The target was the DNA-directed RNA polymerase sigma-70 factor from Enterococcus.

Target sequence: MEANVKVIIERLTAKDFTGLELLIEHFSFNILSAIHQILNRPEDKSLVDDVANESFYKIWKNISRYDETKAAFSTWTSTIAKRTALDYKKKNIKQQQLVPLEEKQAELVAQETVLFEQEGFMSLIDQLSEEDQLIFLSYYYYNDAPKEIAENLNLSTDIIYNRLSRGKKKLKEQLLKGVERK

Starting minibinder, the first template: VSEEERVEEVLGLLDRARRRRQRSRRGEPPTIRERWVDRFFVRLAIRLARHFPGNPEVRRALRRL

This is the structural model for those sequences.
């Protein structure tokens, strides 16, 4: 982890696109978790991808302003993501007053909202395998249908349903054991 | 930072996204993490390209994705 962060910073500073690839690869969970703290309503879900991409770009553009003596890189990137999410939330509230409700109604399907509570969801799925983390993000954050997830990952739809079911059981068992250490 | 520099950066992102897609077609299937990165790169490149809708080089690069 620490070695990855140093390499990411070095390549971002050199304006090497591989730095941006590594940032996305290793910091997507950090960025999405920070965004979720701000964009946590059903109507906000359509903004998450735009905010995440804007956040990656801002990190790329502003890496020269990062000072490791003032903050950890994870804190600095999370701060950028939260501020970007707040900006989008302000814009979206004003525009929502003019948007027809039927477009939003499809996004108000009953959700497992406990899985979208702040950064608890992101911390919880961190214990899952790398593949299951991406499946859970695709399903719960991006609201992708299991068929679409299967196509994107070159897996069968049955496999996606099975991994979602097993992953939920595993996370539920962890919640019932239930105690974060201080 | 000039408009021309922003366009060049966007073109670089678009070219990188296209190359990543081409790599996934040549060898063993990409890992799930590689597909995740590819997905975000394409989305980022398209999002930034929309700031230059009249630029013919950007339009051409988008069509090659």
């Amino acid at each position: 982890m620490e070695a990855n962060v140093k390499v990411i910073i070095e390549r971002l500073t050199a304006k090497d696109f591989t730095g941006l690839e590594l940032l996305i690869e290793h910091f997507s969970f950090n960025i999405l978790s920070a965004i979720h703290q701000i964009l946590n309503r059903p109507e906000d879900k359509s903004l998450v991808d735009d905010v995440a991409n804007e956040s990656f770009y801002k990190i790329w553009k502003n890496i020269s302003r990062y000072d490791e003596t003032k903050a950890a890189f994870s804190t600095w990137t999370s701060t950028i993501a939260k501020r970007t999410a707040l900006d989008y939330k302000k814009k979206n509230i004003k525009q929502q007053q003019l948007v027809p409700l039927e477009e939003k109604q499809a996004e108000l399907v009953a959700q497992e909202t406990v899985l979208f509570e702040q950064e608890g969801f992101m911390s919880l799925i961190d214990q899952l395998s790398e593949e299951d983390q991406l499946i859970f993000l695709s399903y719960y954050y991006y609201n992708d249908a299991p068929k679409e997830i299967a196509e994107n990952l070159n897996l069968s739809t049955d496999i996606i349903y099975n991994r979602l079911s097993r992953g939920k059981k595993k996370l539920k068992e962890q919640l019932l054991k239930g105690v974060e250490r201080k | 930072v000039s408009e021309e520099e922003r366009v060049e950066e966007v073109l670089g992102l678009l070219d990188r996204a296209r190359r990543r897609r081409q790599r996934s077609r040549r060898g063993e299937p990409p890992t799930i993490r590689e597909r995740w990165v590819d997905r975000f790169f394409v989305r980022l490149a398209i999002r930034l390209a929309r700031h230059f809708p009249g630029n013919p080089e950007v339009r051409r690069a988008l069509r090659r994705l």

All structures here were modelled, and the binding outcomes were predicted from them rather than measured.

## Step 1: E9→N/R35→Y

Binder E9 lay against target W60, hydrogen-bonded to it and formed a salt bridge with K61. Binder R35 touched target L153 and the backbone of N152. The variant ranked lower and was dropped. It had no reliable pose, but the loss of either charged side chain may have mattered.

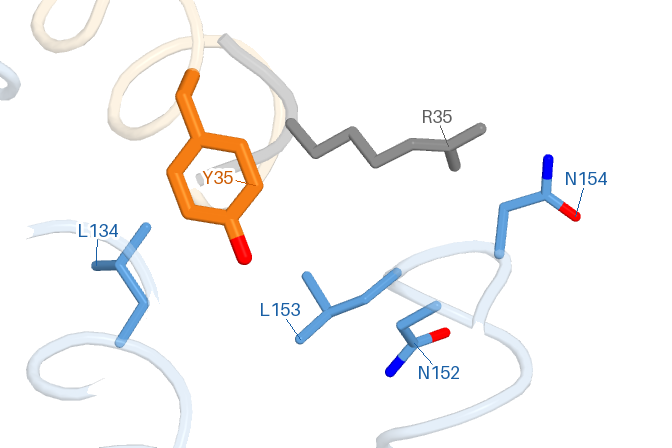
R35→Y overlaid on the template's pose near target N152 and L153, with the old side chain gray, the new orange and target residues blue. Each close-up shows one of several predicted models, with close polar atoms joined by dashes; only those that persist from model to model count as bonds in the text.

## Step 2: I32→G/V37→T

In the binder's second helix, I32 rested on target E131, L134 and L153, and V37 on target E21 and E25. The pair was predicted to be deleterious. Placement became uncertain; glycine may have cost both packing and helix stability.

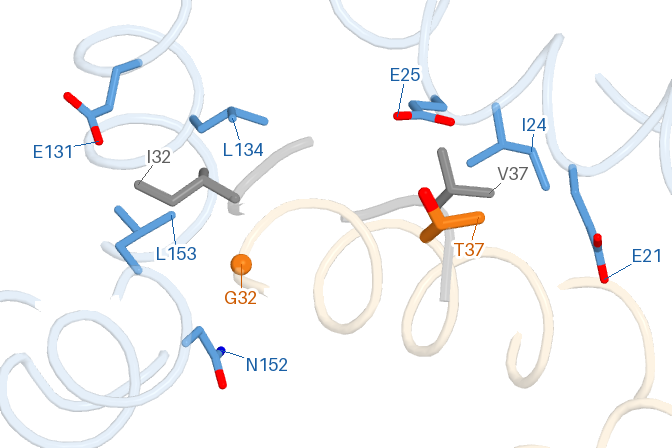
I32→G/V37→T with target E21, E25, L134 and L153.

## Step 3: W36→R/F40→S

Binder W36 hydrogen-bonded to target S28 and lay among L32, L134, L137 and Y142, while binder F40 met target I24, A52, F56 and Y142. This design ranked far lower, with no dependable pose. Removing both rings probably sacrificed much of the buried nonpolar surface.

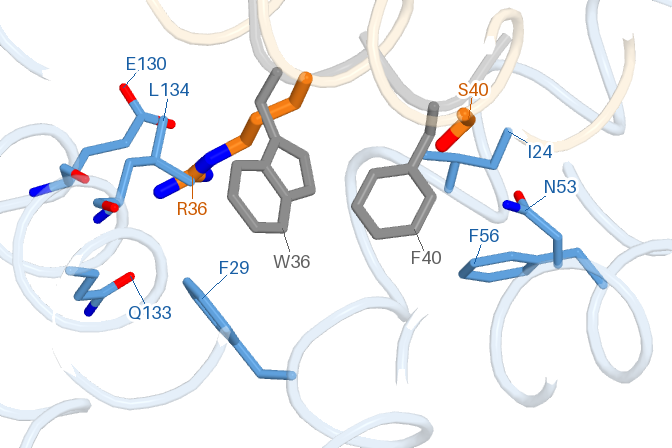
W36→R/F40→S overlaid on the template's pose near target I24, F56 and L134.

## Step 4: W36→R/V37→T/F41→L

Binder W36 occupied the target patch around L134, binder V37 touched target E21 and E25, and binder F41 covered target L20, E21 and I24. The combination ranked higher and became the template.

The new R36 hydrogen-bonded to target S138, leaned on Y142 and formed a salt bridge with D144. Binder T37 met target E21 and I24, and L41 met target L20. Binder I32 shifted to target N152, and R39 gained bonds to target E148 and the Y142 backbone. Arginine seemed to suit this acidic neighborhood, casting suspicion on F40→S in step 3, although no change was tested alone.

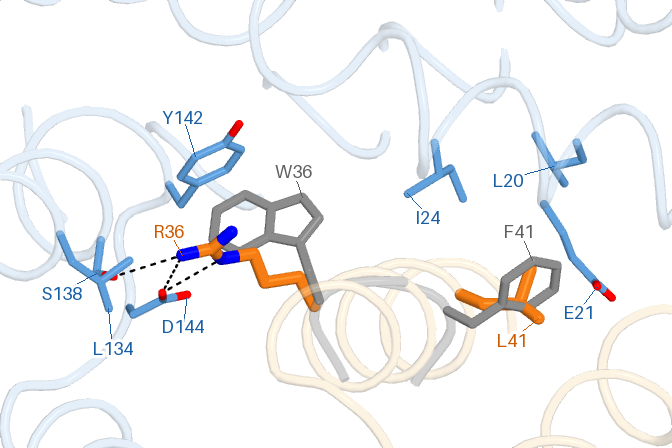
W36→R/F41→L with target L20, S138, Y142 and D144.

## Step 5: F40→T/I46→R/E57→R

Binder F40 sat against target I24, A52 and F56, whereas binder I46 and E57 had no lasting contacts. The changes were predicted to be strongly deleterious, and the binder could not be placed reliably. Threonine was probably too small and polar to replace the ring.

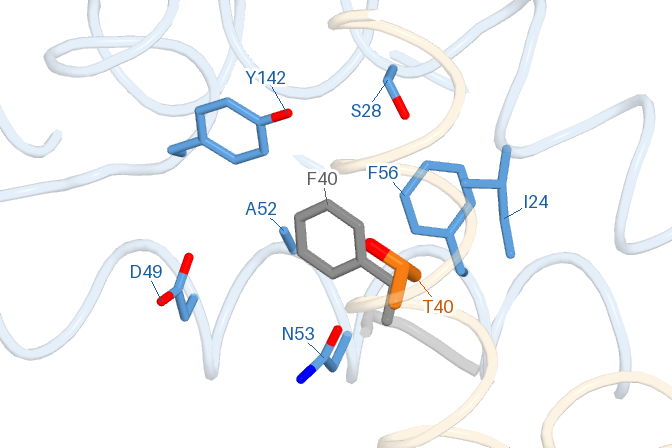
F40→T with target I24, A52 and F56.

## Step 6: R20→V/R33→K

Binder R20 formed a salt bridge with target E21, and binder R33 lay along target E25. The variant fell far below the template and lacked a credible pose. Since lysine preserves charge and valine does not, losing the bridge was the likelier cause.

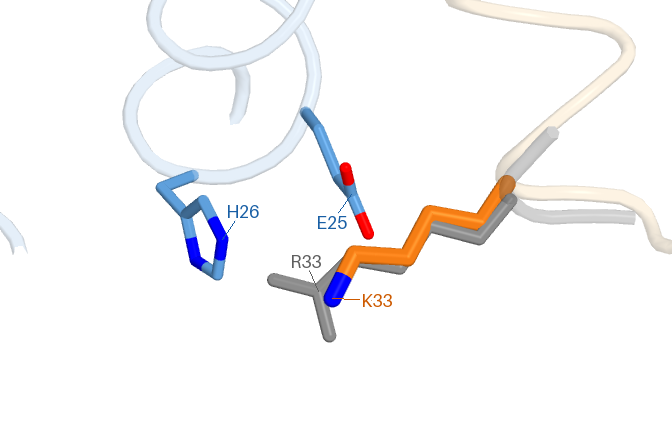
R33→K beside target E25 and H26.

## Step 7: G12→A/R43→Q

Binder G12 only grazed target F17, and binder R43 formed a salt bridge with target D49. The predicted effect was neutral, so the template stayed. The new A12 contacted target F17, Q43 hydrogen-bonded to target D49 and N53, and binder R39 took up a bridge to D49. These gains may have balanced the losses.

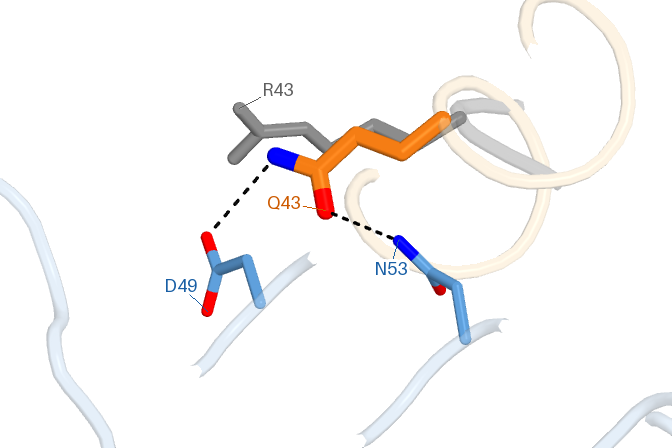
R43→Q beside target D49 and N53.

## Step 8: I32→V/L44→A

Binder I32 touched target N152, while binder L44 lay against target N53 and Y57. Shortening both ranked far lower and left the pose unresolved. The larger truncation, at position 44, plausibly opened a gap in the interface.

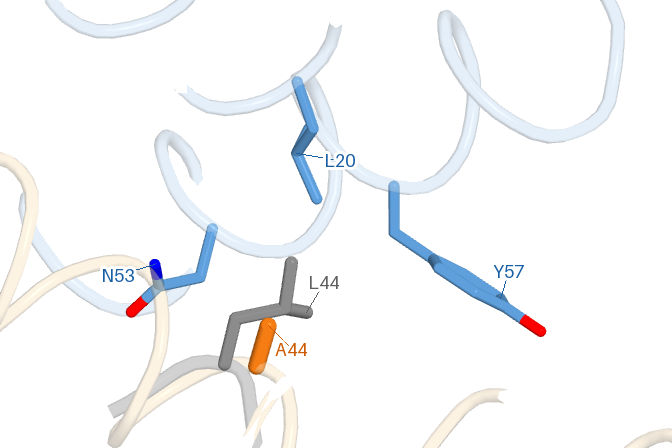
L44→A overlaid on the template's pose near target L20, N53 and Y57.

## Step 9: R16→F/L48→F

Binder R16 contacted target F17 and formed a salt bridge with E21; binder L48 touched target Y57. The pair was predicted to be beneficial and was carried forward.

F16 spread across target F17, T18 and E21, while binder R23 took over a bridge to E21. Binder F48 retained the contact with target Y57. The rings probably buried more surface while the target's charge remained paired, though their contributions could not be separated.

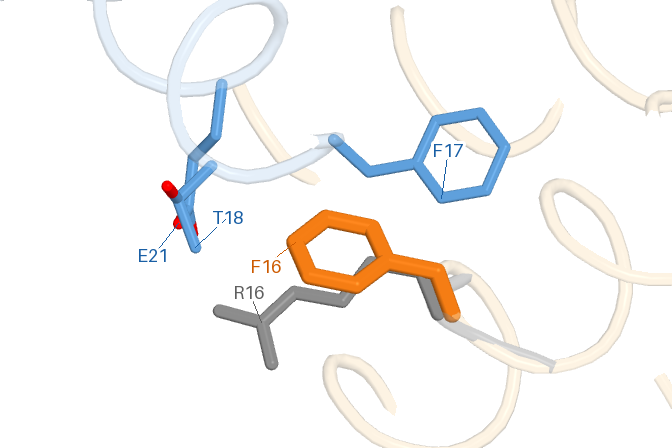
R16→F with target F17, T18 and E21.

## Step 10: L13→A/F40→S

Binder L13 rested on target F17, and binder F40 on target I24, A52 and F56. The result ranked far lower, and no trustworthy pose emerged. As in steps 3 and 5, a small polar residue at position 40 may have left a nonpolar patch uncovered.

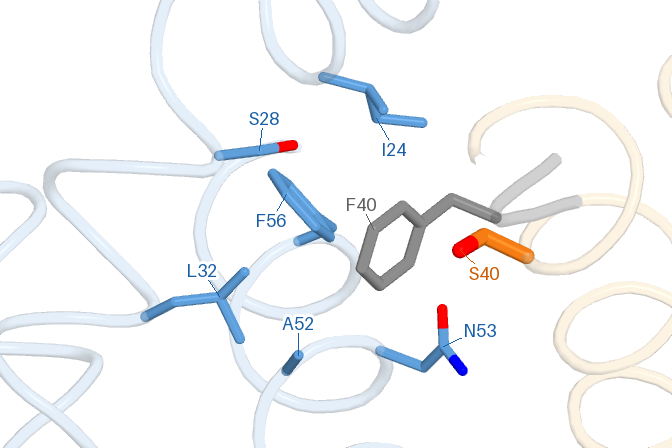
F40→S overlaid on the template's pose near target I24, A52 and F56.

## Step 11: I32→G/R50→E

Binder I32 contacted target N152 and L153, while binder R50 had no regular partner. The changes were predicted to be deleterious. The pose moved: G32 made no lasting contact, E50 reached target L98, and binder F16, R20 and R23 lost contacts with target E21. Isoleucine may have helped hold the helix in place, or the charge reversal may have drawn it away.

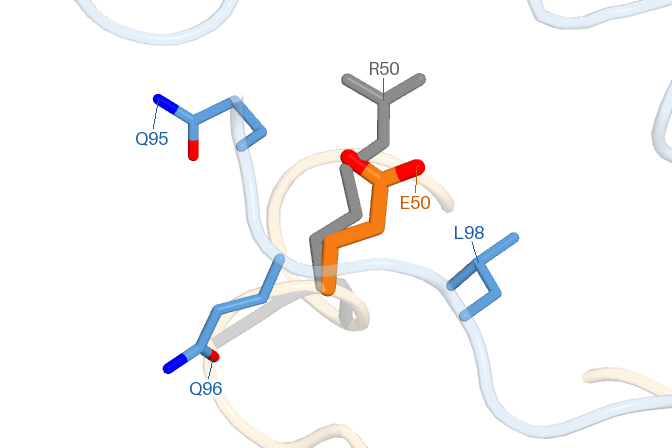
R50→E near target Q95, Q96 and L98, with the template overlaid on the new pose.

## Step 12: L13→A/H51→D

Binder L13 touched target F17, and binder H51 made no persistent contact. This variant ranked higher and replaced the template.

A13 still reached target F17, and D51 hydrogen-bonded to target Y57, which binder R47 now also touched. The backbones of binder R43 and L44 gained hydrogen bonds to target N53. A carboxylate is a good acceptor for a tyrosine hydroxyl, and alanine may have allowed a closer fit. The tolerance of A13 here further implicated F40→S in step 10.

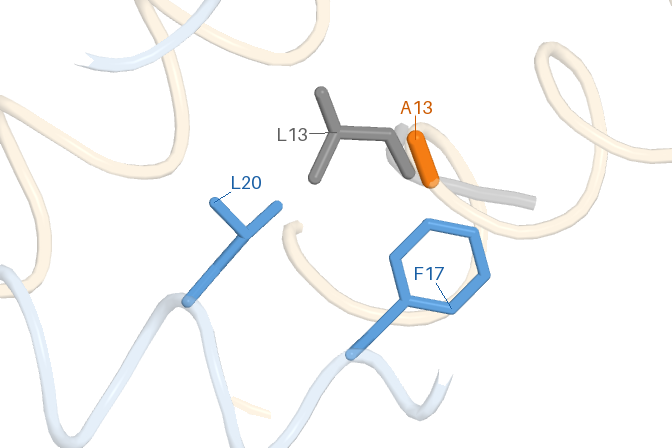
L13→A beside target F17 and L20.

## Step 13: P29→G/F40→S

P29, in a binder loop, had no stable target contact; binder F40 lay on target I24 and F56. The prediction was strongly deleterious, with no settled pose. A looser loop could have compounded the loss of the ring.

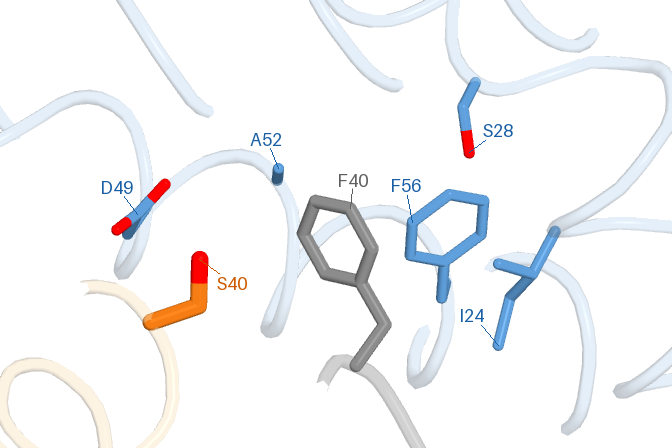
F40→S overlaid on the template's pose near target I24, S28 and F56.

## Step 14: R6→L/F40→S

Binder R6 did not consistently engage the target, whereas binder F40 covered target I24 and F56. The design ranked far lower and could not be positioned with confidence. The missing ring, shared with earlier large drops, was the simplest explanation.

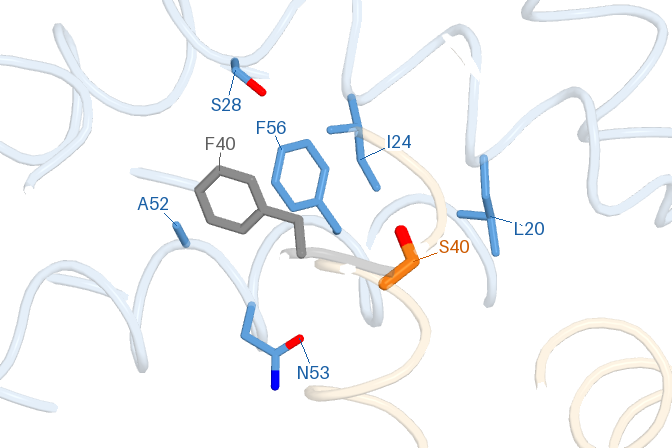
F40→S overlaid on the template's pose near target L20, I24 and F56.

## Step 15: E9→I/A13→W/R50→Q

Binder E9 bonded to target W60 and K61, binder A13 touched target F17, and binder R50 lacked a steady partner. Together the changes were predicted to be strongly deleterious.

I9 merely brushed target F17 and W60, W13 contacted target F17 and L20, and Q50 stayed unengaged. Binder R23 also lost its bridge to target E21. The added bulk apparently did not repay the lost polar bonds.

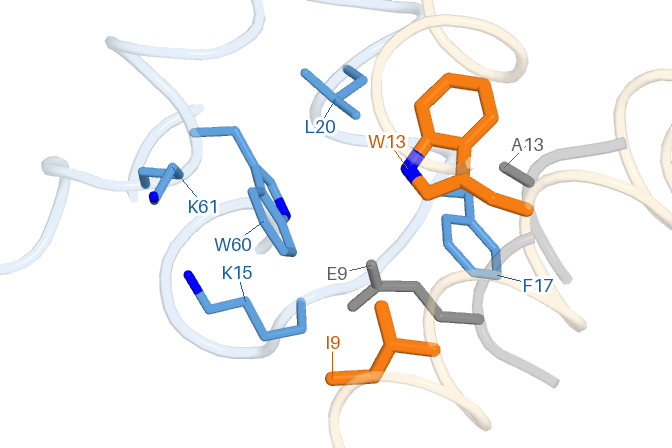
E9→I/A13→W with target F17, L20, W60 and K61.

## Step 16: A13→P/R50→V

In the binder's first helix, A13 sat against target F17; binder R50 again had no lasting contact. The variant ranked far lower, and its pose was uncertain. Proline, lacking a backbone amide hydrogen, probably disrupted the helix.

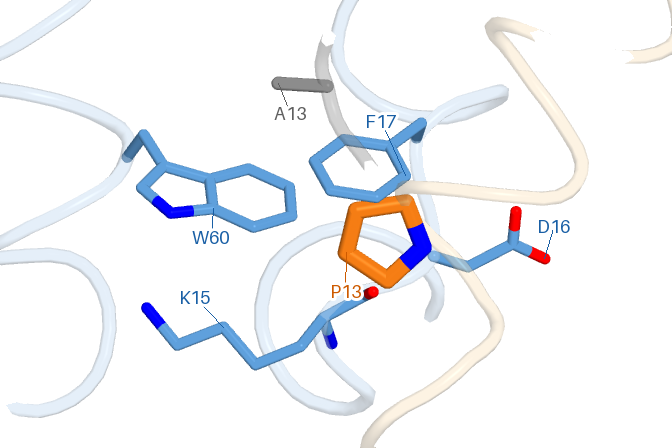
A13→P overlaid on the template's pose near target F17 and W60.

## What the predictions favored

The best design came from step 12 and combined the changes of steps 4, 9 and 12. It ranked far higher than the start, with a confidently predicted interface.

Final sequence: VSEEERVEEVLGALDFARRRRQRSRRGEPPTIRERRTDRFLVRLAIRFARDFPGNPEVRRALRRL

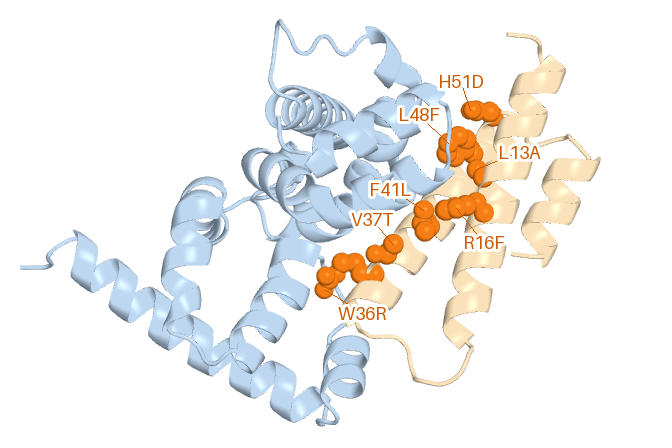
The final complex, with the target pale blue, the binder pale orange and side chains that differ from the start as orange spheres.

The predictions favored a nonpolar face on the binder's second helix: an aromatic ring at 40 against target I24 and F56, leucines at 41 and 44, and phenylalanine at 48 against target L20, Y57 and W60. On the first helix, a small A13 and an aromatic F16 covered target F17.

Around this core, they favored complementary polar groups. Binder arginines at 20 and 23 paired with target E21, and those at 36 and 39 with the target's acidic D144/E148 patch. Binder E9 met target W60 and K61, and binder D51 met target Y57. Position 43 appeared to accept arginine or glutamine.

Because changes always came in groups, individual roles remained inferences. The clearest thing to avoid was a small polar residue at binder position 40. The predictions also disfavored designs that gave up E9 or R20, shortened L44, or placed glycine at 32 or proline at 13.